Client: A phenylalanine sits on a helix among glutamates in my target, the Stage 0 sporulation protein A homolog from Eubacteriales. What would suit a nanobody at that site?

The target sequence: MRILIAEDDYVNRRFLFKFFSQYGDCDMVVNGEEAVQAFMFSVEEKDPYDVVCLDIMMPKLDGLKALKMINSIEKEKQITYENLSKKFVITALDNAKDVQNAFELGCEVYVTKPINTDKLIEVMKKLNLDIDDKK

The starting nanobody: QWQLVESGGGLVQAGGSLRLSCTASGFTFIPSGMGWYRQTAGNEREWVALILSSGLTIYADSVKGRFTISRDNAKNTVYLQMNSLKPEDTAVYYCTAIERITPARGVYYWGQGTPVTVSS

Predicted starting complex, target first:
Amino acid sequence: MRILIAEDDYVNRRFLFKFFSQYGDCDMVVNGEEAVQAFMFSVEEKDPYDVVCLDIMMPKLDGLKALKMINSIEKEKQITYENLSKKFVITALDNAKDVQNAFELGCEVYVTKPINTDKLIEVMKKLNLDIDDKK
Amino acid sequence: QWQLVESGGGLVQAGGSLRLSCTASGFTFIPSGMGWYRQTAGNEREWVALILSSGLTIYADSVKGRFTISRDNAKNTVYLQMNSLKPEDTAVYYCTAIERITPARGVYYWGQGTPVTVSS
């Protein structure tokens, strides 16, 4: 399982990495432009990410812009629904418009800050990922 | 010192065509990707088209079928053929080059921009 983590906050990025590294290979980026580039490179290498985590709160709408571009890449490659990357976003509690926009762009689940292990276990369940399939 | 030099912008009637070009020089790396973004006043730059060193091309939905990106490796030049232009395509078009720093990370380099105006 290959996982992309886009988070500009060092503490949150390290926490996400430590959690998700139990389940697959993780790459970390710090903004939405890097997230799109990493995704493009993964598609070019024919080893696309299975899971994409995007912080909406990266400067302005950078996470939503990245999500839109990633969705367009998958559409251009004609990836079937079963093979689409599973996407989730990290957001503040009062950011309902941005969460709705993320769902319209193919995001499956969101996590509110502060992040913790229980919230990330819930993400794994909602994405239909096996919690017991540690690598 | 590196340069990205855009040309080919201008004023064109709706339904018309333009061909943008961008020549890269002075980089200490071979760009892993090149392409075009555009910007209207008061908005952030938006993606238009990218071409990777493998030849993989990626288009924004709003230009797919109308715009074609291509690359001439011998001239280190990327082209954007813009057909069936609409007033909504009016923007400053920026060339970009991408340096891959790690397997997952790249850095964008930007040209000065070339204005395109599509009149109704």

Consultant: Every structure and binding effect here is a prediction and may be mistaken. Numbering runs sequentially along each chain, without an antibody scheme. The nanobody's CDR2 loop starts against target M40, E44, I73 and K77, and its CDR3 loop against target F41, that phenylalanine, along with D27, E34, Q37 and E45.

Client: How does the nanobody fare with L52F/A104F? L52 rests against target M40 and E44, and A104 against target D27.

Consultant: This candidate is computed to be unfavorable, so the starting design stays. No reliable pose emerges. The rings may crowd the interface, but neither can be singled out.

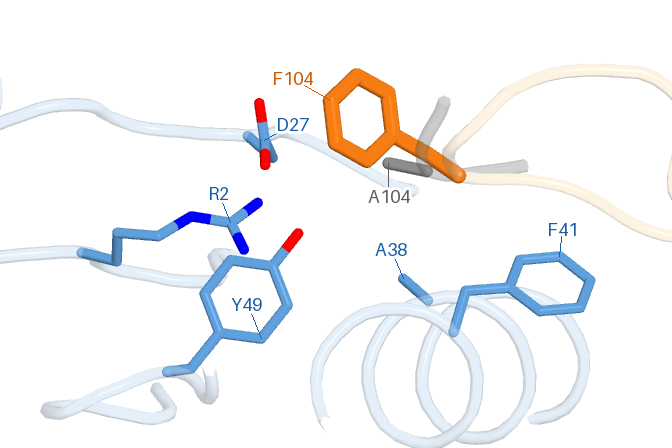
A104F near target D27 and F41, with the old side chain gray, the new one orange and target residues blue. Only one of the repeated predictions is pictured each time, with dashes for its possible hydrogen bonds; the description keeps to bonds found in a majority of the models.

Client: What about L52N/S53F/I58A? L52 meets target M40 and E44, S53 grazes E44, and I58 lies on target M40 and I73.

Consultant: The combination is computed to be unfavorable, and its placement is uncertain. Alanine would cover less of the target's nonpolar surface than isoleucine, which is one possible cost.

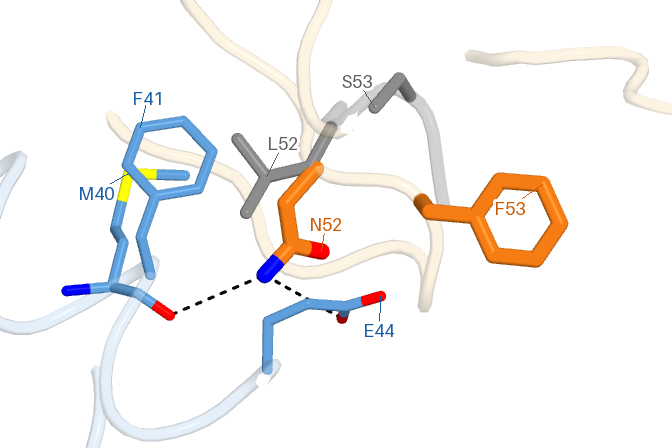
L52N/S53F beside target M40, F41 and E44.

Client: And I58F/R100Y? I58 covers target M40 and I73, while R100 leans on target F41 and forms a salt bridge with E45.

Consultant: These replacements are computed to be unfavorable. There is no dependable pose to inspect, though tyrosine cannot keep a salt bridge and phenylalanine may fit poorly where isoleucine sits.

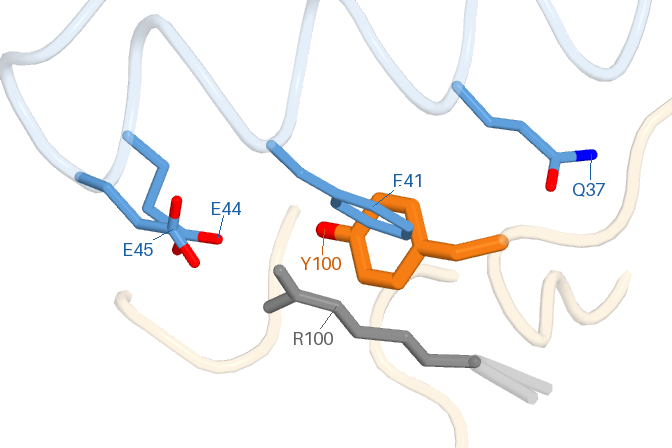
R100Y, laid onto the earlier design's pose, near target F41 and E45.

Client: How about R100Q/P103R? R100 has those contacts with target F41 and E45, and P103 only brushes F41.

Consultant: This pair is computed to be favorable and becomes the best design so far. Binder Q100 stays on target F41 and hydrogen-bonds to E45. Binder R103 forms a salt bridge with target D27, despite the positive target R2 nearby. Binder S32 and I98 also settle against F41. Plausibly, glutamine preserves the local fit while the new arginine anchors the loop to a target strand.

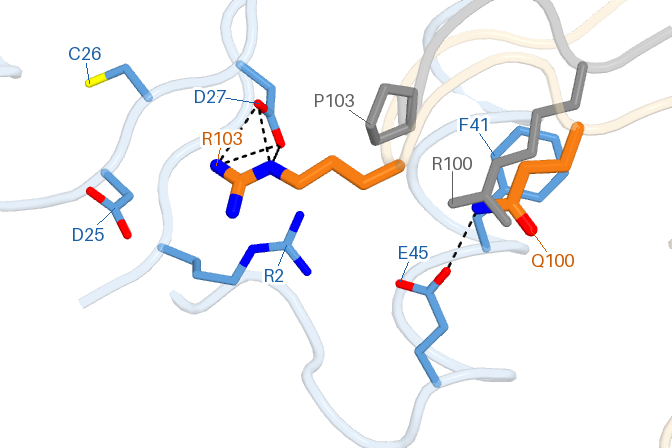
R100Q/P103R with target R2, D27, F41 and E45.

Client: From there, what does L52K/R103D do? L52 touches target E44, and R103 pairs with target D27.

Consultant: It is computed to be strongly unfavorable, with no trustworthy pose. Aspartate would face target D27 with a like charge, and lysine might be poorly accommodated beside the nonpolar target M40.

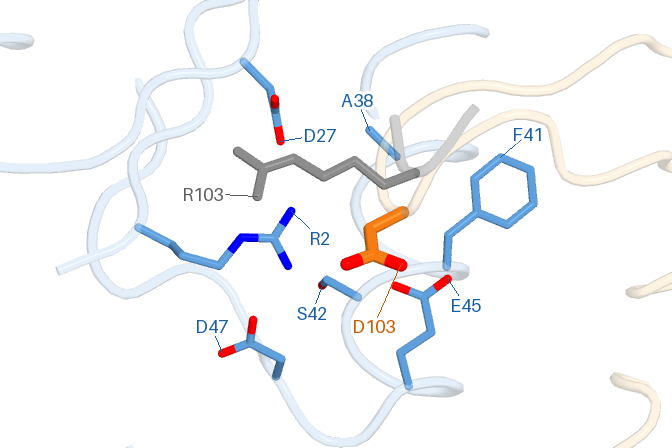
R103D, superimposed on the earlier design's pose, near target R2, D27 and E45.

Client: What of S32P/L56I/R105H? S32, in CDR1, contacts target F41, L56 lies against target E76 and K77, and R105 skims target Q37 and F41.

Consultant: Together they are computed to be favorable, and all three carry forward. Binder P32 and I56 keep their predecessors' partners, while H105 lightly touches target M28, V29, E34 and F41. Binder I58 gains target M69, I98 gains target M40, and R103 adds a salt bridge to target D25, although binder K64 loses one to target E76. The benefit may come from a general resettling.

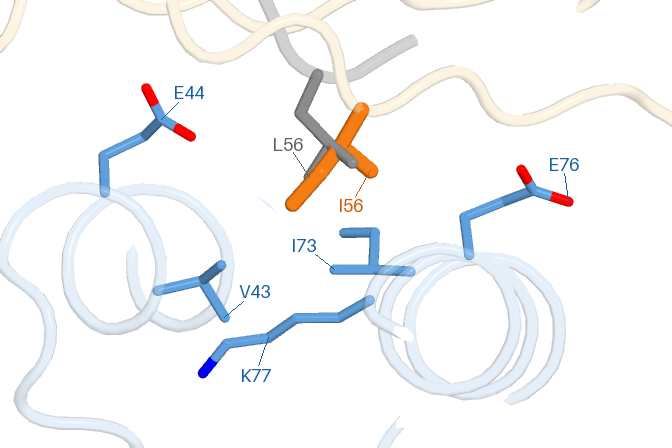
L56I among target V43, I73, E76 and K77.

Client: And S102 in place of threonine, paired with serine at 52, as L52S/T102S? L52 sits against target M40 and E44, and T102 hardly reaches target F41.

Consultant: Computed to be favorable, this becomes the best design so far. Binder S52 keeps both contacts and adds a hydrogen bond to target E44, while S102 remains peripheral. Binder W47 gains target E33 and V36, and I56 gains target V43. A small hydroxyl side chain probably suits the carboxylate and lets the surfaces close, though the replacements are not separated.

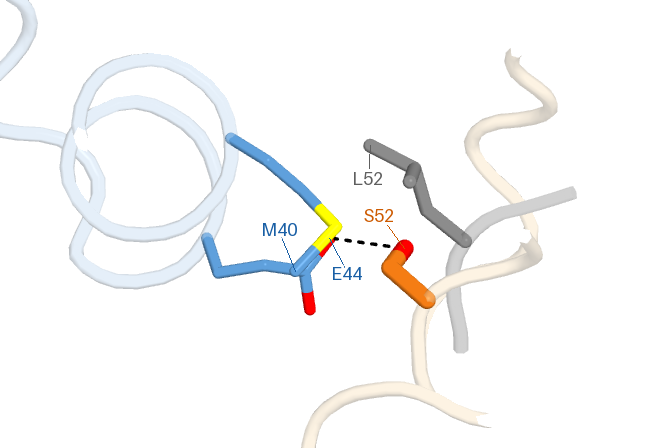
L52S beside target M40 and E44.

Client: What happens with Y59S/S102G? Y59 only grazes target M69, as S102 does target F41.

Consultant: That is computed to be unfavorable. Binder S59 still grazes M69, and G102 has no steady contact. Binder W47 comes off target M69, and T57 loses its hydrogen bond to target E76. The replaced residues' own contacts explain little, so the effect may be indirect.

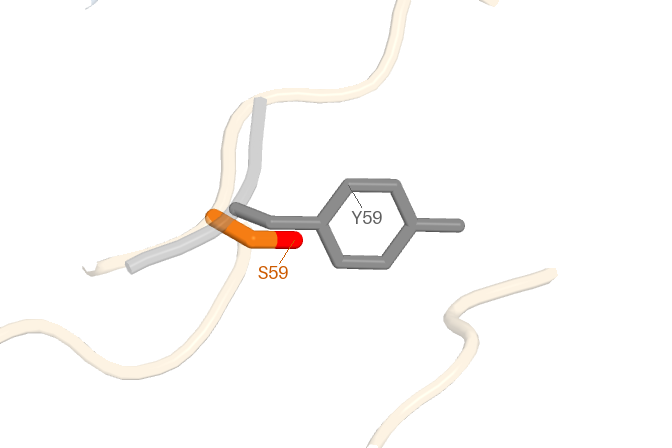
Y59S, with no target residue close enough to be drawn.

Client: How does S52T/G106V compare? S52 touches target M40 and hydrogen-bonds to E44, and G106 brushes target Q37 and F41.

Consultant: It is computed to be markedly unfavorable. Binder T52 keeps the hydrogen bond, and both new side chains reach target F41, but binder I56 loses target I73 and I58 loses target V36. The extra branching may lever CDR2 away from its nonpolar seat.

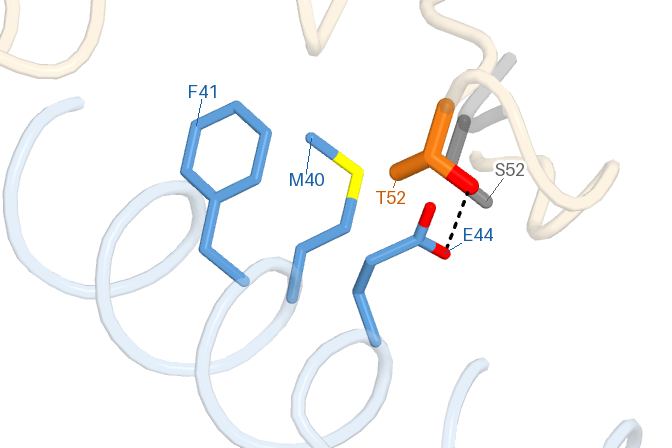
S52T with target M40, F41 and E44.

Client: What about S52L/Q100R? S52 hydrogen-bonds to target E44 beside M40, and Q100 to target E45 beside F41.

Consultant: Restoring these starting residues is computed to be strongly unfavorable. Binder R100 regains its salt bridge to target E45, but L52 cannot donate serine's hydrogen bond. Binder W47 also loses target E33 and V36, and I56 loses target V43. Those contacts arrive with serine and leave with it, suggesting that position 52 influences the wider fit.

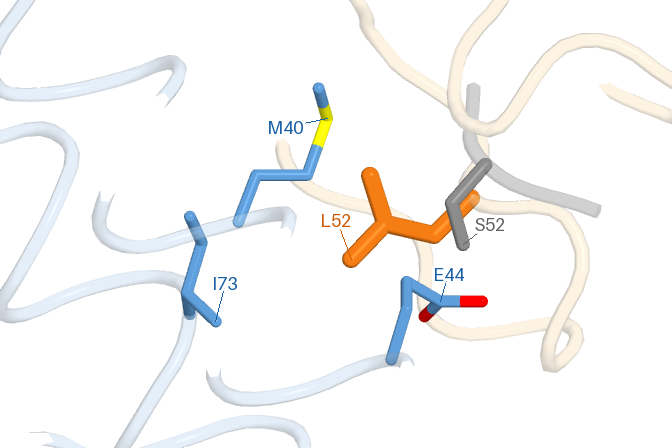
S52L near target M40, E44 and I73.

Client: And S52F/R103Y? S52 lies against target M40 and E44, and R103 bridges to target D27.

Consultant: The pair is computed to be very unfavorable, and no pose is convincing. Losing both a hydrogen bond and a charge pair while adding bulk is a likely explanation.

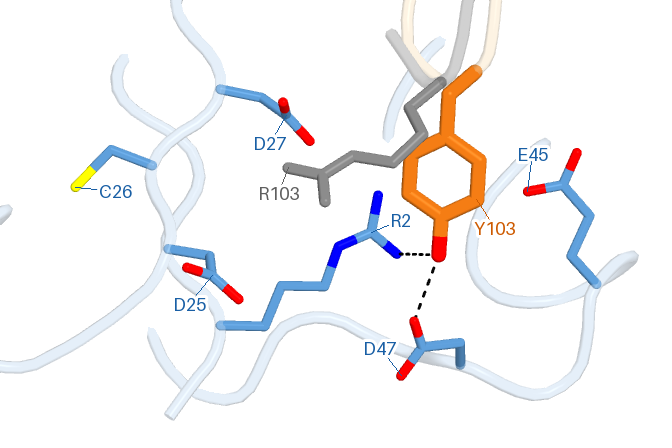
R103Y near target R2, D25 and D27.

Client: What does P32E/S53R do? P32 rests on target F41, and S53 now hydrogen-bonds to target E44.

Consultant: This candidate is computed to be favorable and takes over as the best design so far. Binder E32 stays on target F41 but approaches the like-charged E44, which binder R53 scarcely touches. Those contacts do not explain the gain. Farther away, the backbones of binder A104 and G106 gain hydrogen bonds to target Q37, so CDR3 may be better seated.

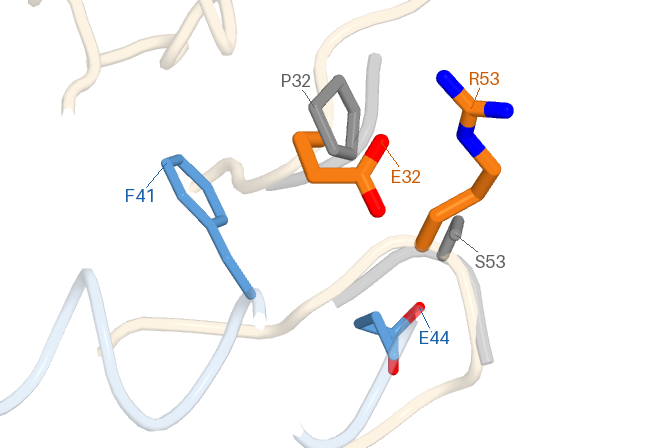
P32E/S53R beside target F41 and E44.

Client: How about H105V/G106Y? H105 hydrogen-bonds to the backbone of target M28, and G106 uses its own backbone to bond to target Q37.

Consultant: Those replacements are computed to be strongly unfavorable. Binder Y106 meets target F41 and hydrogen-bonds to E45, but V105 has no lasting contact. Binder W47 loses target V36, I58 loses target M69, and T57 loses its bond to target E76. The tyrosine may gain its contacts by displacing the rest of the nanobody.

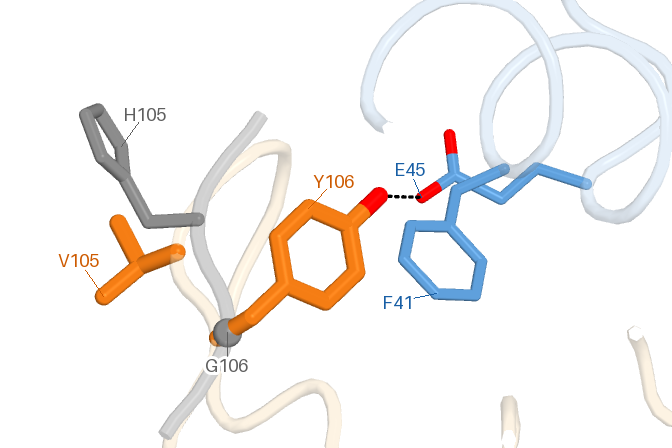
H105V/G106Y near target F41 and E45, with the old binder laid onto the new pose.

Client: And I58H/R103E/Y108L? I58 nestles among target V36, M40, M69 and I73, R103 pairs with target D27, and Y108 skims target E33 and Q37.

Consultant: This set is computed to be highly unfavorable, leaving the pose unresolved. Histidine would bring polarity into a hydrophobic patch, and glutamate would face an aspartate. Either could contribute.

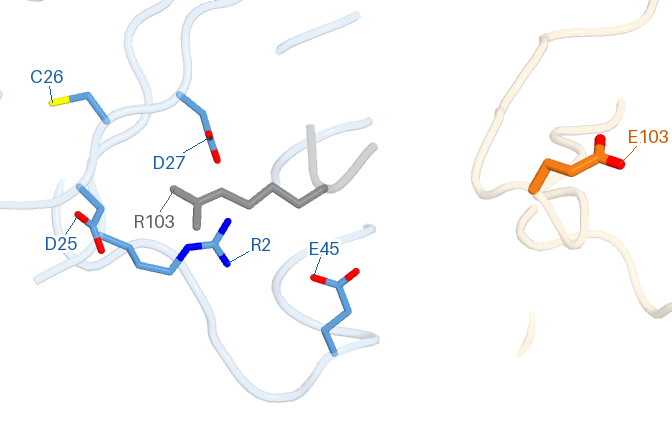
R103E, overlaid on the earlier design's pose, near target R2, D25 and D27.

Client: What of I58M/G106V? I58 occupies that same patch, and G106 has its backbone bond to target Q37.

Consultant: It is computed to be strongly unfavorable, with no reliable placement. Methionine is nonpolar too, so shape may matter at 58. Alternatively, valine may crowd a loop that needs glycine's small size or backbone freedom.

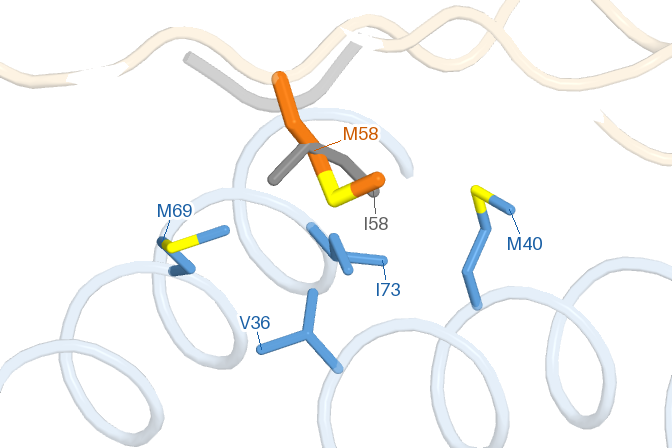
I58M among target V36, M40, M69 and I73.

Client: How does E32S/S52F/H105R fare? E32 lies on target F41, S52 bonds to target E44, and H105 to the backbone of target M28.

Consultant: The trio is computed to be very unfavorable. Binder F52 contacts target M40 and E44 without the hydrogen bond, while S32 and R105 make only glancing contacts. Binder W47 loses target E33, and I56 loses target V43 and E44. Missing hydrogen bonds and a ring holding the surfaces apart could both be responsible.

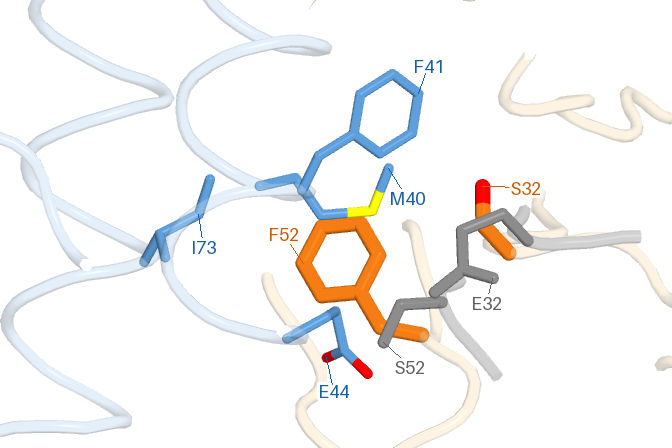
E32S/S52F with target M40, F41, E44 and I73.

Client: What about Q100R/R103P? Q100 touches target F41 and bonds to E45, and R103 forms its salt bridge with target D27.

Consultant: This reversal is computed to be strongly unfavorable. Binder R100 makes a salt bridge with target E45, but P103 only brushes the surface around target D27. Binder A104 and H105 lose their hydrogen bonds to target Q37 and M28. That fits the idea of R103 anchoring the loop, although position 100 changes too.

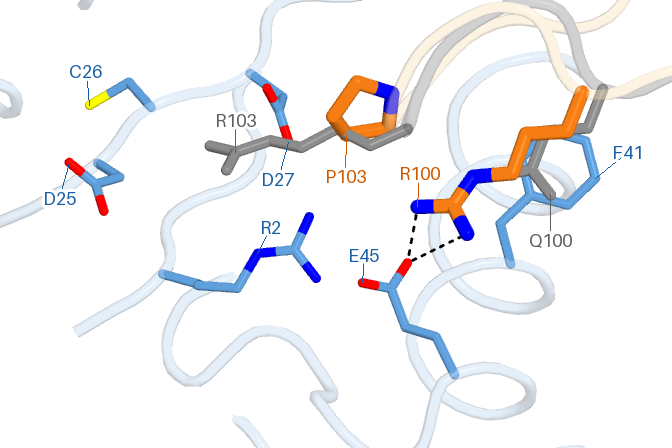
Q100R/R103P near target R2, D27, F41 and E45.

Client: Which design comes out best overall?

Consultant: The one carrying S32E/L52S/S53R/L56I/R100Q/T102S/P103R/R105H. It is computed to be far more favorable than the start, with a confidently predicted interface.

Its sequence: QWQLVESGGGLVQAGGSLRLSCTASGFTFIPEGMGWYRQTAGNEREWVALISRSGITIYADSVKGRFTISRDNAKNTVYLQMNSLKPEDTAVYYCTAIEQISRAHGVYYWGQGTPVTVSS

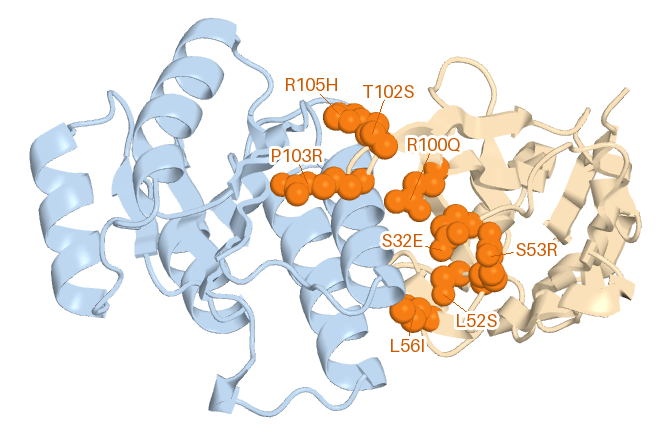
The whole final complex, with the target pale blue, the binder pale orange and side chains that differ from the start as orange spheres.

Client: So what does this target want from a binder?

Consultant: The predictions favor nonpolar cover for the target's helices: binder I58 on target V36, M40, M69 and I73, flanked by binder W47 and I56. Beside that, they favor small hydrogen-bond donors, binder S52 and S54, facing target E44. Binder Y37, T57 and D61 add polar links to target E33, E76 and K68, respectively.

Target F41 is surrounded by binder E32, I98 and Q100, with the glutamine also bonding to target E45. Further along CDR3, the predictions favor a positive R103 for target D27, a hydrogen-bonding H105 for the backbone of target M28, and a compact A104 and G106 whose backbones meet target Q37.

They disfavor candidates that enlarge binder S52 or G106, replace I58, or put an acid, tyrosine or proline at 103. Because replacements always come in groups, each preference is an inference. Across the site, a new contact with target F41 is not expected to pay off if it loosens the packing elsewhere.